The starting design is an antibody Fv directed at a eukaryotic peptidylprolyl isomerase, an enzyme that interconverts cis and trans peptide bonds preceding proline. Residues are numbered sequentially along each chain, not by an antibody convention.

Target: MQTTGSGIQYQVTKQGDGGAKPPKGTKVKAHYTGWLKGFNDGPAFDSSRTKGRFFEFQAGVGQVIPGWDEMICDMTKGEARNIILPPNMAYGSRGAGGVIPPNATLYFEMELVDF

Starting design: VH: QVQLVQSGAEVKKPGSSVKVSCKASGGSLSFYTVGWVRQAPGQGLEWVGSVYAVINKPNYARKFQGRVTITADKSSNIAYMELTSLRFEDTAVYYCARTLRIIDTLYRKKYGYGLLVWGQGTTVTVSS VL: QSALTQPPSASGSPGQSVTISCTGTYNDGGDIDYVSWYQQHAGKVPKLMIFEDSKRPSGVPDRFSGSKSGNTASLTVSGLQAEDEADYYCSSWDSNLYELVFGGGTKLTVL

Co-folded model of the target and the binder:
Amino acid sequence: MQTTGSGIQYQVTKQGDGGAKPPKGTKVKAHYTGWLKGFNDGPAFDSSRTKGRFFEFQAGVGQVIPGWDEMICDMTKGEARNIILPPNMAYGSRGAGGVIPPNATLYFEMELVDF
Amino acid sequence: QVQLVQSGAEVKKPGSSVKVSCKASGGSLSFYTVGWVRQAPGQGLEWVGSVYAVINKPNYARKFQGRVTITADKSSNIAYMELTSLRFEDTAVYYCARTLRIIDTLYRKKYGYGLLVWGQGTTVTVSS
Amino acid sequence: QSALTQPPSASGSPGQSVTISCTGTYNDGGDIDYVSWYQQHAGKVPKLMIFEDSKRPSGVPDRFSGSKSGNTASLTVSGLQAEDEADYYCSSWDSNLYELVFGGGTKLTVL
Repeated sequence: MQTTGSGIQYQVTKQGDGGAKPPKGTKVKAHYTGWLKGFNDGPAFDSSRTKGRFFEFQAGVGQVIPGWDEMICDMTKGEARNIILPPNMAYGSRGAGGVIPPNATLYFEMELVDF
Repeated sequence: QVQLVQSGAEVKKPGSSVKVSCKASGGSLSFYTVGWVRQAPGQGLEWVGSVYAVINKPNYARKFQGRVTITADKSSNIAYMELTSLRFEDTAVYYCARTLRIIDTLYRKKYGYGLLVWGQGTTVTVSS
Repeated sequence: QSALTQPPSASGSPGQSVTISCTGTYNDGGDIDYVSWYQQHAGKVPKLMIFEDSKRPSGVPDRFSGSKSGNTASLTVSGLQAEDEADYYCSSWDSNLYELVFGGGTKLTVL
């Protein structure tokens, strides 16, 4: 795994097209699955694949947790990654309303499907 | 249309335990939070705790920490609340309730905790 | 003993408007999180009237409205009707306590 200056660990699991990366503000289509304990360790707390729809958002503008904004803006179309987000790149000390505990490290598989 | 049906009223002695069930029909509890809210006679609403059903992840009010266990069985679509070491002041109606929204964990916006679907309530009476 | 403070009672005449306040305090000086409002008639289960400060669930009449400014949320009942006589509770997630908090409740009387 590679480690960014922000402390995100990631591994490219599927190569993208090697073309443009989404500019800030670009609407992207993604897939994800998230875990609290580790990749495929226990039940996923959320998944676009289980929900049966793409996850769509504007990249790089704070609509999503910071680690997702950083990662998605560095990917090319079709690329997939496993990512480990430290708390400050996710929900920090606050957590998320009884779903994500305070100071949680989050594990995601993510895929940039289209933009 | 989702409905929550709770188990029947219980009369308990101090020091004993109670386990209340909350069965959902007409929709899955997955990706929702099920909260437990109690109301003592003549009193207001008090949150006991909740469970995020898909991963069986509970949260408890500090007042009940150590005495309460809240779970969800995703396959049966039933949530449970067990309260132990019962005291006279635990006499209340206990409600289960499900959040309005499914959880979408990637959005940064604050999580709204509106409880839309309520069970009928379960009266727990603690007396000697 | 909630961090959300409501007046214990409020009253109004039919056709009038009544506003019920819900005031929170956080140690870091931040605003309160999204507020929900519940109506409870005597002997009945609570009903969600407002969520996310100002949104109404389907089937709630638009004479019920919610707003929030800083640490204070407000529920306004306009065109007051006899059936609006009930207890009203505000609620918000407290990220410091990591708990859902209810206000103490407001008994609304229609005169």

The Fv sits with its CDR-H3 loop against the target, placing heavy-chain L106 among the target's Y32, F55, I65, W68 and F108. CDR-H1 lies by the target's T50 and K51, while CDR-H2 stretches from target F45 to the loop containing G98, V99 and P101. CDR-L3 meets that same loop. All structures here are computed, and the effects on binding are estimates that no experiment has checked.

Round 1 combines heavy-chain I55Y and N59S. I55 rests against the target's P43 and F45, and N59 hydrogen-bonds to the backbone of target G98. The pair is predicted to destabilize the complex, so the starting design remains the current lead. The tyrosine touches F45 and D46 but leaves P43, the serine only grazes G98, and nearby heavy-chain Y52 loses its hold on F45. A larger ring may disturb CDR-H2, or serine may be too short for the hydrogen bond; the round cannot separate the two.

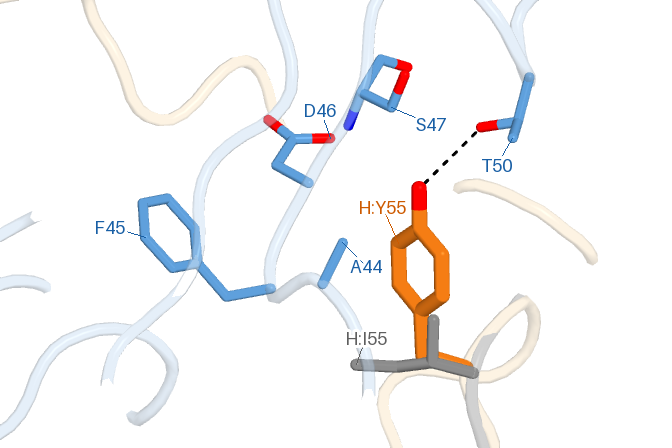
Heavy-chain I55Y near target F45 and D46, with the old binder laid onto the new pose, the old side chain in gray, the new in orange and target residues in blue. Here and below, any dashes link polar atoms that lie close in one sampled model; the text goes by what most predictions agree on, which may be fewer bonds.

Round 2 tries heavy-chain F31Y, where the phenylalanine touches the target's D46, T50 and K51. Predicted binding is essentially unchanged, and the mutation is not kept. The tyrosine hydrogen-bonds to T50 and stays against K51 but gives up D46, which looks like an even trade.

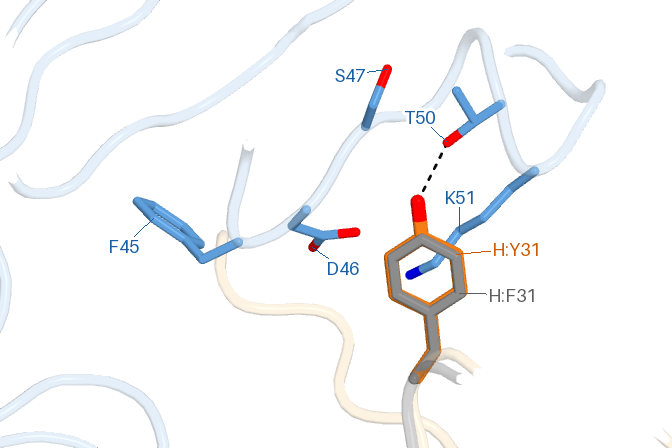
Heavy-chain F31Y beside target D46, T50 and K51.

In round 3, light-chain Y98R replaces a tyrosine that hydrogen-bonds to the backbone of target G98 and I100 and lies against G98 and P102. The variant is predicted to bind about as well as the current lead, which stays in place. Arginine retains only the P102 contact. The lost hydrogen bonds may be worth little more than bonds to water, though the contacts alone do not explain the tolerance.

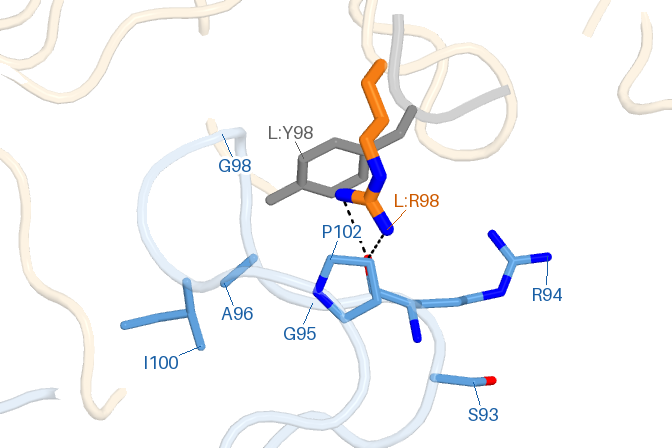
Light-chain Y98R with target G98, I100 and P102.

Round 4 makes heavy-chain L106Y. The leucine nestles among target Y32, F55, I65, W68 and F108, and its backbone hydrogen-bonds to that of I65. The mutant is predicted to bind worse and is set aside. Tyrosine preserves the backbone bond and touches Y32, F55 and V64, but no longer packs against I65, W68 or F108. This hydrophobic pocket probably fits a compact, branched side chain better than a long ring with a polar tip.

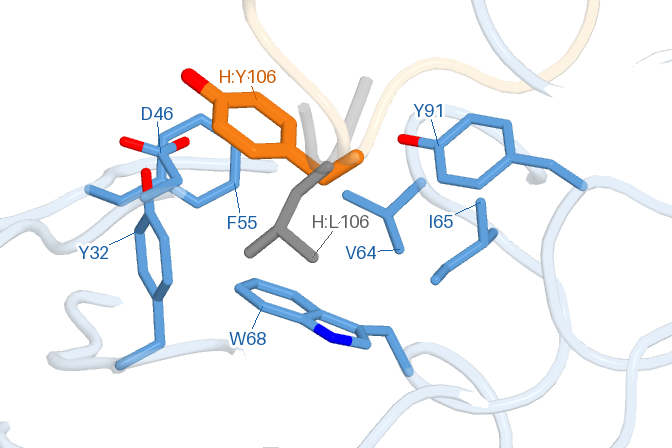
Heavy-chain L106Y among target Y32, F55, V64, I65 and W68.

Heavy-chain Y52V follows in round 5. Y52 contacts the target's F45 and V99 and hydrogen-bonds to the F45 backbone. A large destabilization of the complex is predicted, and the tyrosine stays. Valine reaches only V99. The likely cost is the loss of both ring packing and a hydrogen bond at F45, which a short aliphatic side chain cannot replace.

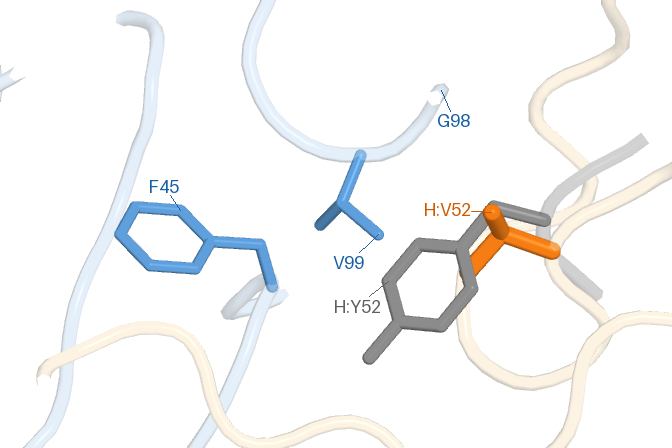
Heavy-chain Y52V with target F45, G98 and V99.

Round 6 introduces heavy-chain K57R, at a lysine that leans on target P101. This mutation is predicted to stabilize the complex, and the variant becomes the current lead. Arginine touches the same proline and finds no new partner, so the contacts do not account for the gain. Its flat guanidinium group may simply offer the proline ring a broader surface.

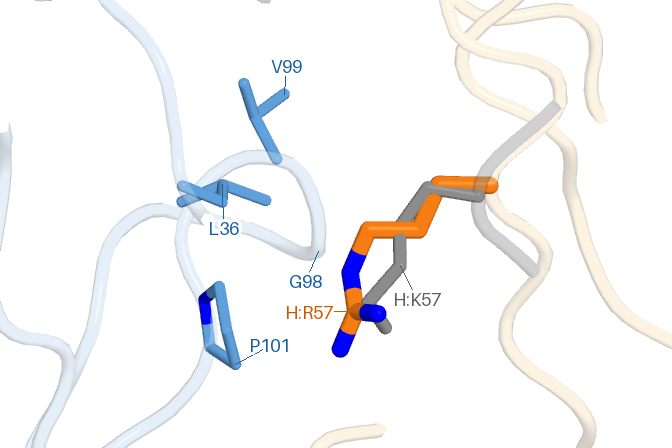
Heavy-chain K57R near target V99 and P101.

Round 7 takes the same position, whose arginine rests on target P101, and makes heavy-chain R57V. The result is predicted to bind worse, so R57 is retained. Valine has no lasting contact with the target, and light-chain S95 loses a hydrogen bond to target R94. Since lysine and arginine both reach P101, length appears to matter here, although valine also removes their positive charge.

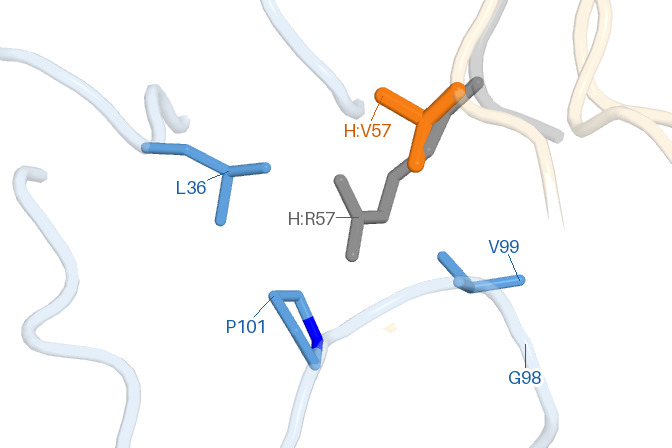
Heavy-chain R57V near target V99 and P101.

Round 8 pairs heavy-chain Y52D with D104G. Y52 holds target F45 and V99, while D104 forms salt bridges with target K51 and R53 but also lies close to the like-charged D46. The double mutant is predicted to bind far worse and is dropped. Its placement on the target is too uncertain for new contacts to be read. Round 5 suggests that removing the tyrosine could be enough to explain this, but glycine may also loosen CDR-H3.

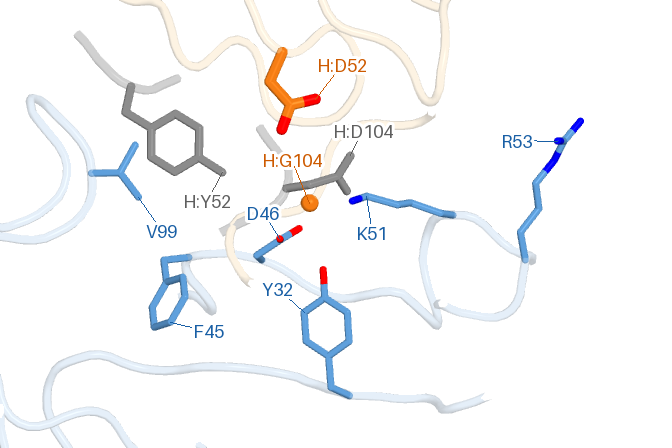
Heavy-chain Y52D and D104G with target F45, D46, K51, R53 and V99.

In round 9, heavy-chain D104N alone alters the aspartate lying near target D46, K51 and R53. Better binding is predicted, and this design takes over as the current lead. Asparagine gives up the salt bridges, hydrogen-bonds to target Y32 and touches F55. Alongside it, heavy-chain T105 gains contact with target I100, while heavy-chain L106 loses its packing against I65. A neutral amide of similar shape probably relieves repulsion from D46, and that relief, with the new contacts, seems to outweigh the lost ion pairs.

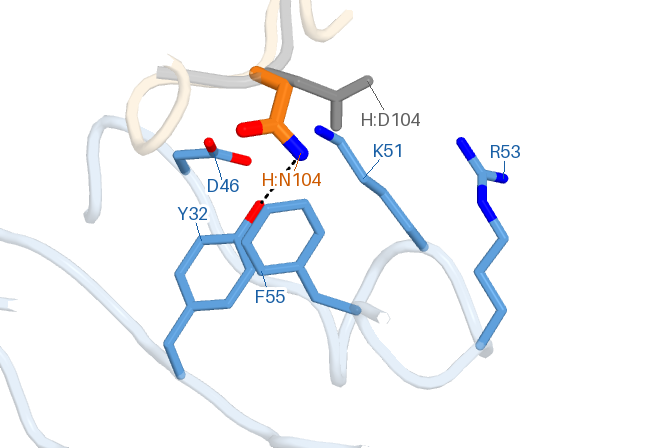
Heavy-chain D104N among target Y32, D46, K51, R53 and F55.

Round 10 turns to heavy-chain T105S. The threonine touches target F45, D46 and I100, hydrogen-bonds to D46, and uses its backbone to bond with D46 and Y91. The change is predicted to destabilize the complex and is not carried forward. Serine keeps these hydrogen bonds but loses I100, and heavy-chain N104 loses its bond to target Y32. Threonine's methyl group likely both fills space and steadies the loop.

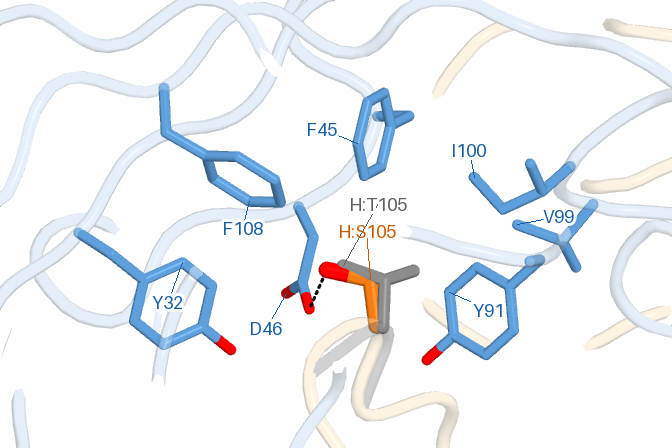
Heavy-chain T105S with target Y32, F45, D46, Y91 and I100.

Round 11 brings together heavy-chain I102E and Y111P. I102 lies against target K51, and Y111 against target A96. Together they are predicted to stabilize the complex, and both enter the current lead. The glutamate keeps the K51 contact and forms salt bridges with K51 and R53, while the proline makes no persistent target contact. Glutamate may recover the ion pairs once made by heavy-chain D104 without crowding target D46, and proline may stiffen CDR-H3. Neither is tested alone, so the credit belongs to the pair.

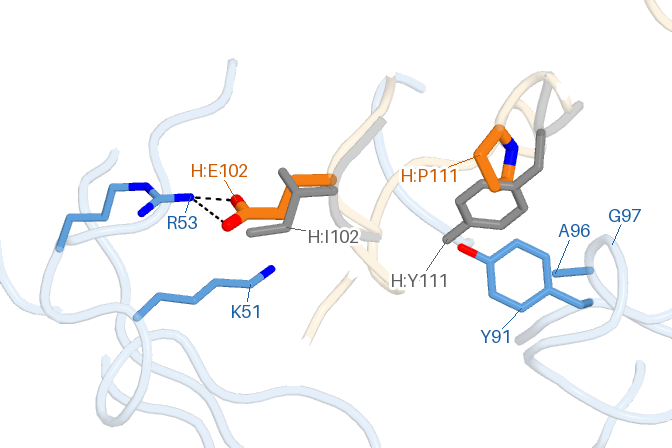
Heavy-chain I102E and Y111P with target K51, R53 and A96.

Round 12 combines heavy-chain V54P and Y107R. V54 touches target F45; Y107 lies against target F55 and hydrogen-bonds through its backbone to Y91. This variant is predicted to bind worse, leaving the current lead in place. Arginine maintains both interactions of Y107, but proline comes away from F45. Heavy-chain Y52 also loses its packing there, and heavy-chain E102 its salt bridge to target K51, despite new hydrogen bonds to target R94 and G95 elsewhere. Distortion of CDR-H2 by proline is a plausible cause, though the arginine cannot be cleared.

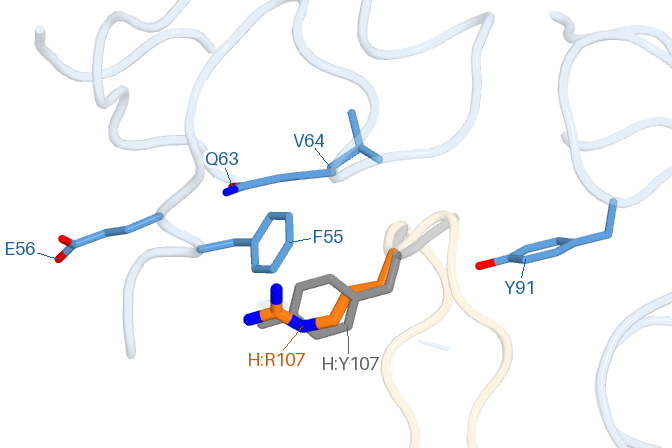
Heavy-chain Y107R near target F55, V64 and Y91.

Heavy-chain Y113R, in round 13, changes a residue that only brushes target G97. No appreciable change in binding is predicted, and the mutation is left out. Arginine settles against G97 and hydrogen-bonds to its backbone, and heavy-chain K110 gains a bond to the backbone of target G95. The cost of desolvating and ordering long charged side chains may cancel these gains.

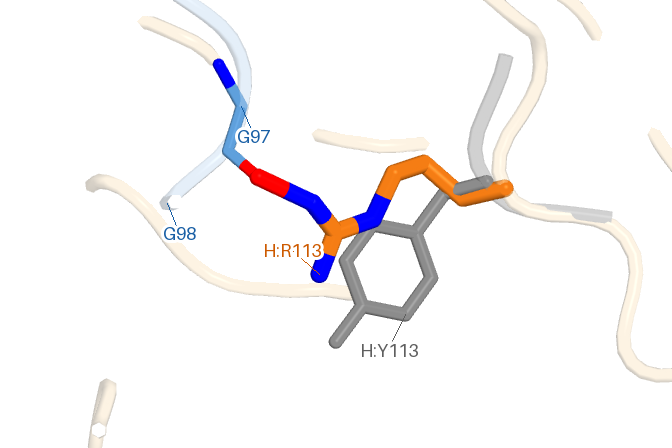
Heavy-chain Y113R beside target G97 and G98.

Round 14 revisits heavy-chain F31Y in the current lead, where F31 still touches target D46, T50 and K51. The predicted effect is again neutral, and phenylalanine stays. This time tyrosine keeps the same partners without a hydrogen bond to T50, while heavy-chain E102 loses its salt bridge to K51. Both tests suggest that the ring does the work and the hydroxyl brings no net benefit.

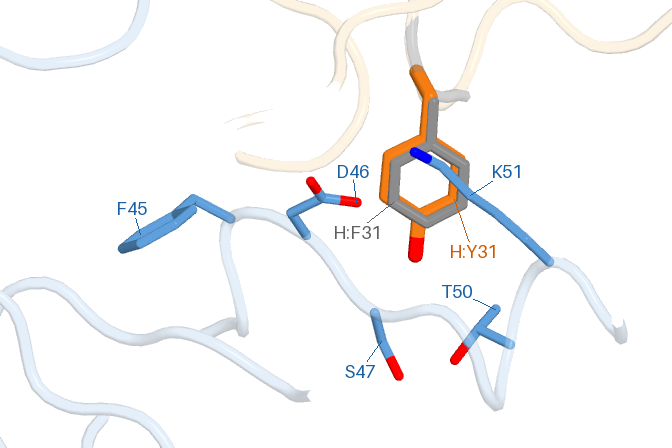
Heavy-chain F31Y with target D46, T50 and K51.

Round 15 tests heavy-chain Y107F, at the tyrosine that contacts target F55 and bonds through its backbone to Y91. The complex is predicted to be about equally stable, so the current lead is retained. Phenylalanine preserves both interactions, as expected when neither uses the hydroxyl.

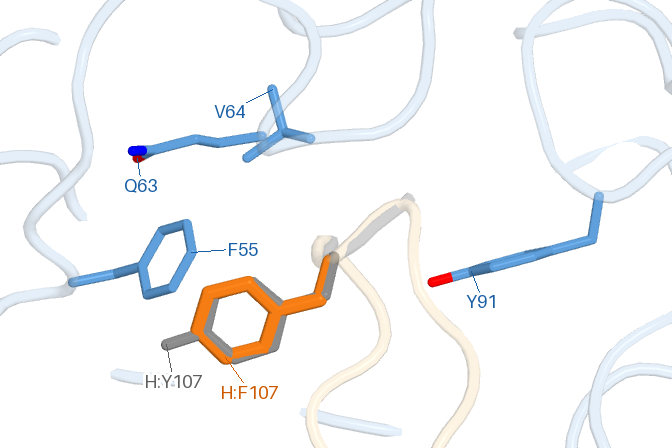
Heavy-chain Y107F with target F55, V64 and Y91.

The best design overall comes from round 11 and carries heavy-chain K57R, I102E, D104N and Y111P. It is predicted to bind far better than the starting design, with a confidently modeled interface.

Final design: VH: QVQLVQSGAEVKKPGSSVKVSCKASGGSLSFYTVGWVRQAPGQGLEWVGSVYAVINRPNYARKFQGRVTITADKSSNIAYMELTSLRFEDTAVYYCARTLREINTLYRKKPGYGLLVWGQGTTVTVSS VL: QSALTQPPSASGSPGQSVTISCTGTYNDGGDIDYVSWYQQHAGKVPKLMIFEDSKRPSGVPDRFSGSKSGNTASLTVSGLQAEDEADYYCSSWDSNLYELVFGGGTKLTVL

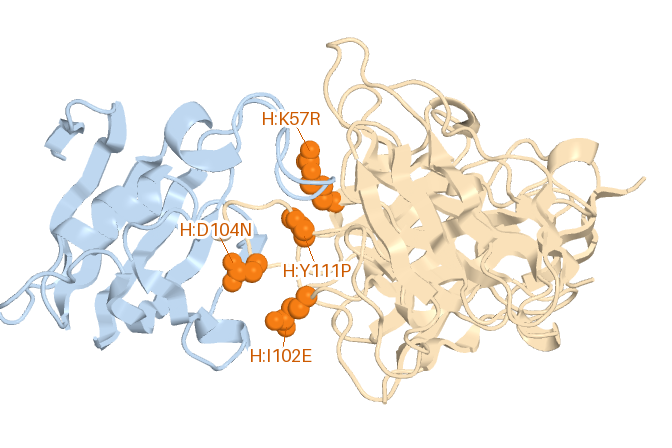
The final complex, with the target in pale blue, the binder in pale orange and side chains that differ from the start as orange spheres.

For this target, the predictions favor an interface carried by CDR-H3 and CDR-H2. Heavy-chain L106 suits the aromatic pocket around target W68 and F108, and heavy-chain T105 supplies both a hydroxyl for target D46 and packing against I100. Heavy-chain Y52 provides a ring and a hydrogen bond at target F45, and arginine is the preferred residue tested at heavy-chain 57, over target P101. Placement of charge appears to matter: a neutral amide is favored at heavy-chain 104, near target D46, while glutamate at heavy-chain 102, introduced together with proline at 111, pairs with target K51 and R53.

Heavy-chain 31 and 107 accept either phenylalanine or tyrosine, and heavy-chain 113 and light-chain 98 tolerate arginine without predicted gain. In the heavy chain, the predictions argue against tyrosine at 106, against shortening 52, 57 or 105, and against the combinations I55Y with N59S and V54P with Y107R, both of which loosen the modeled hold of Y52 on target F45.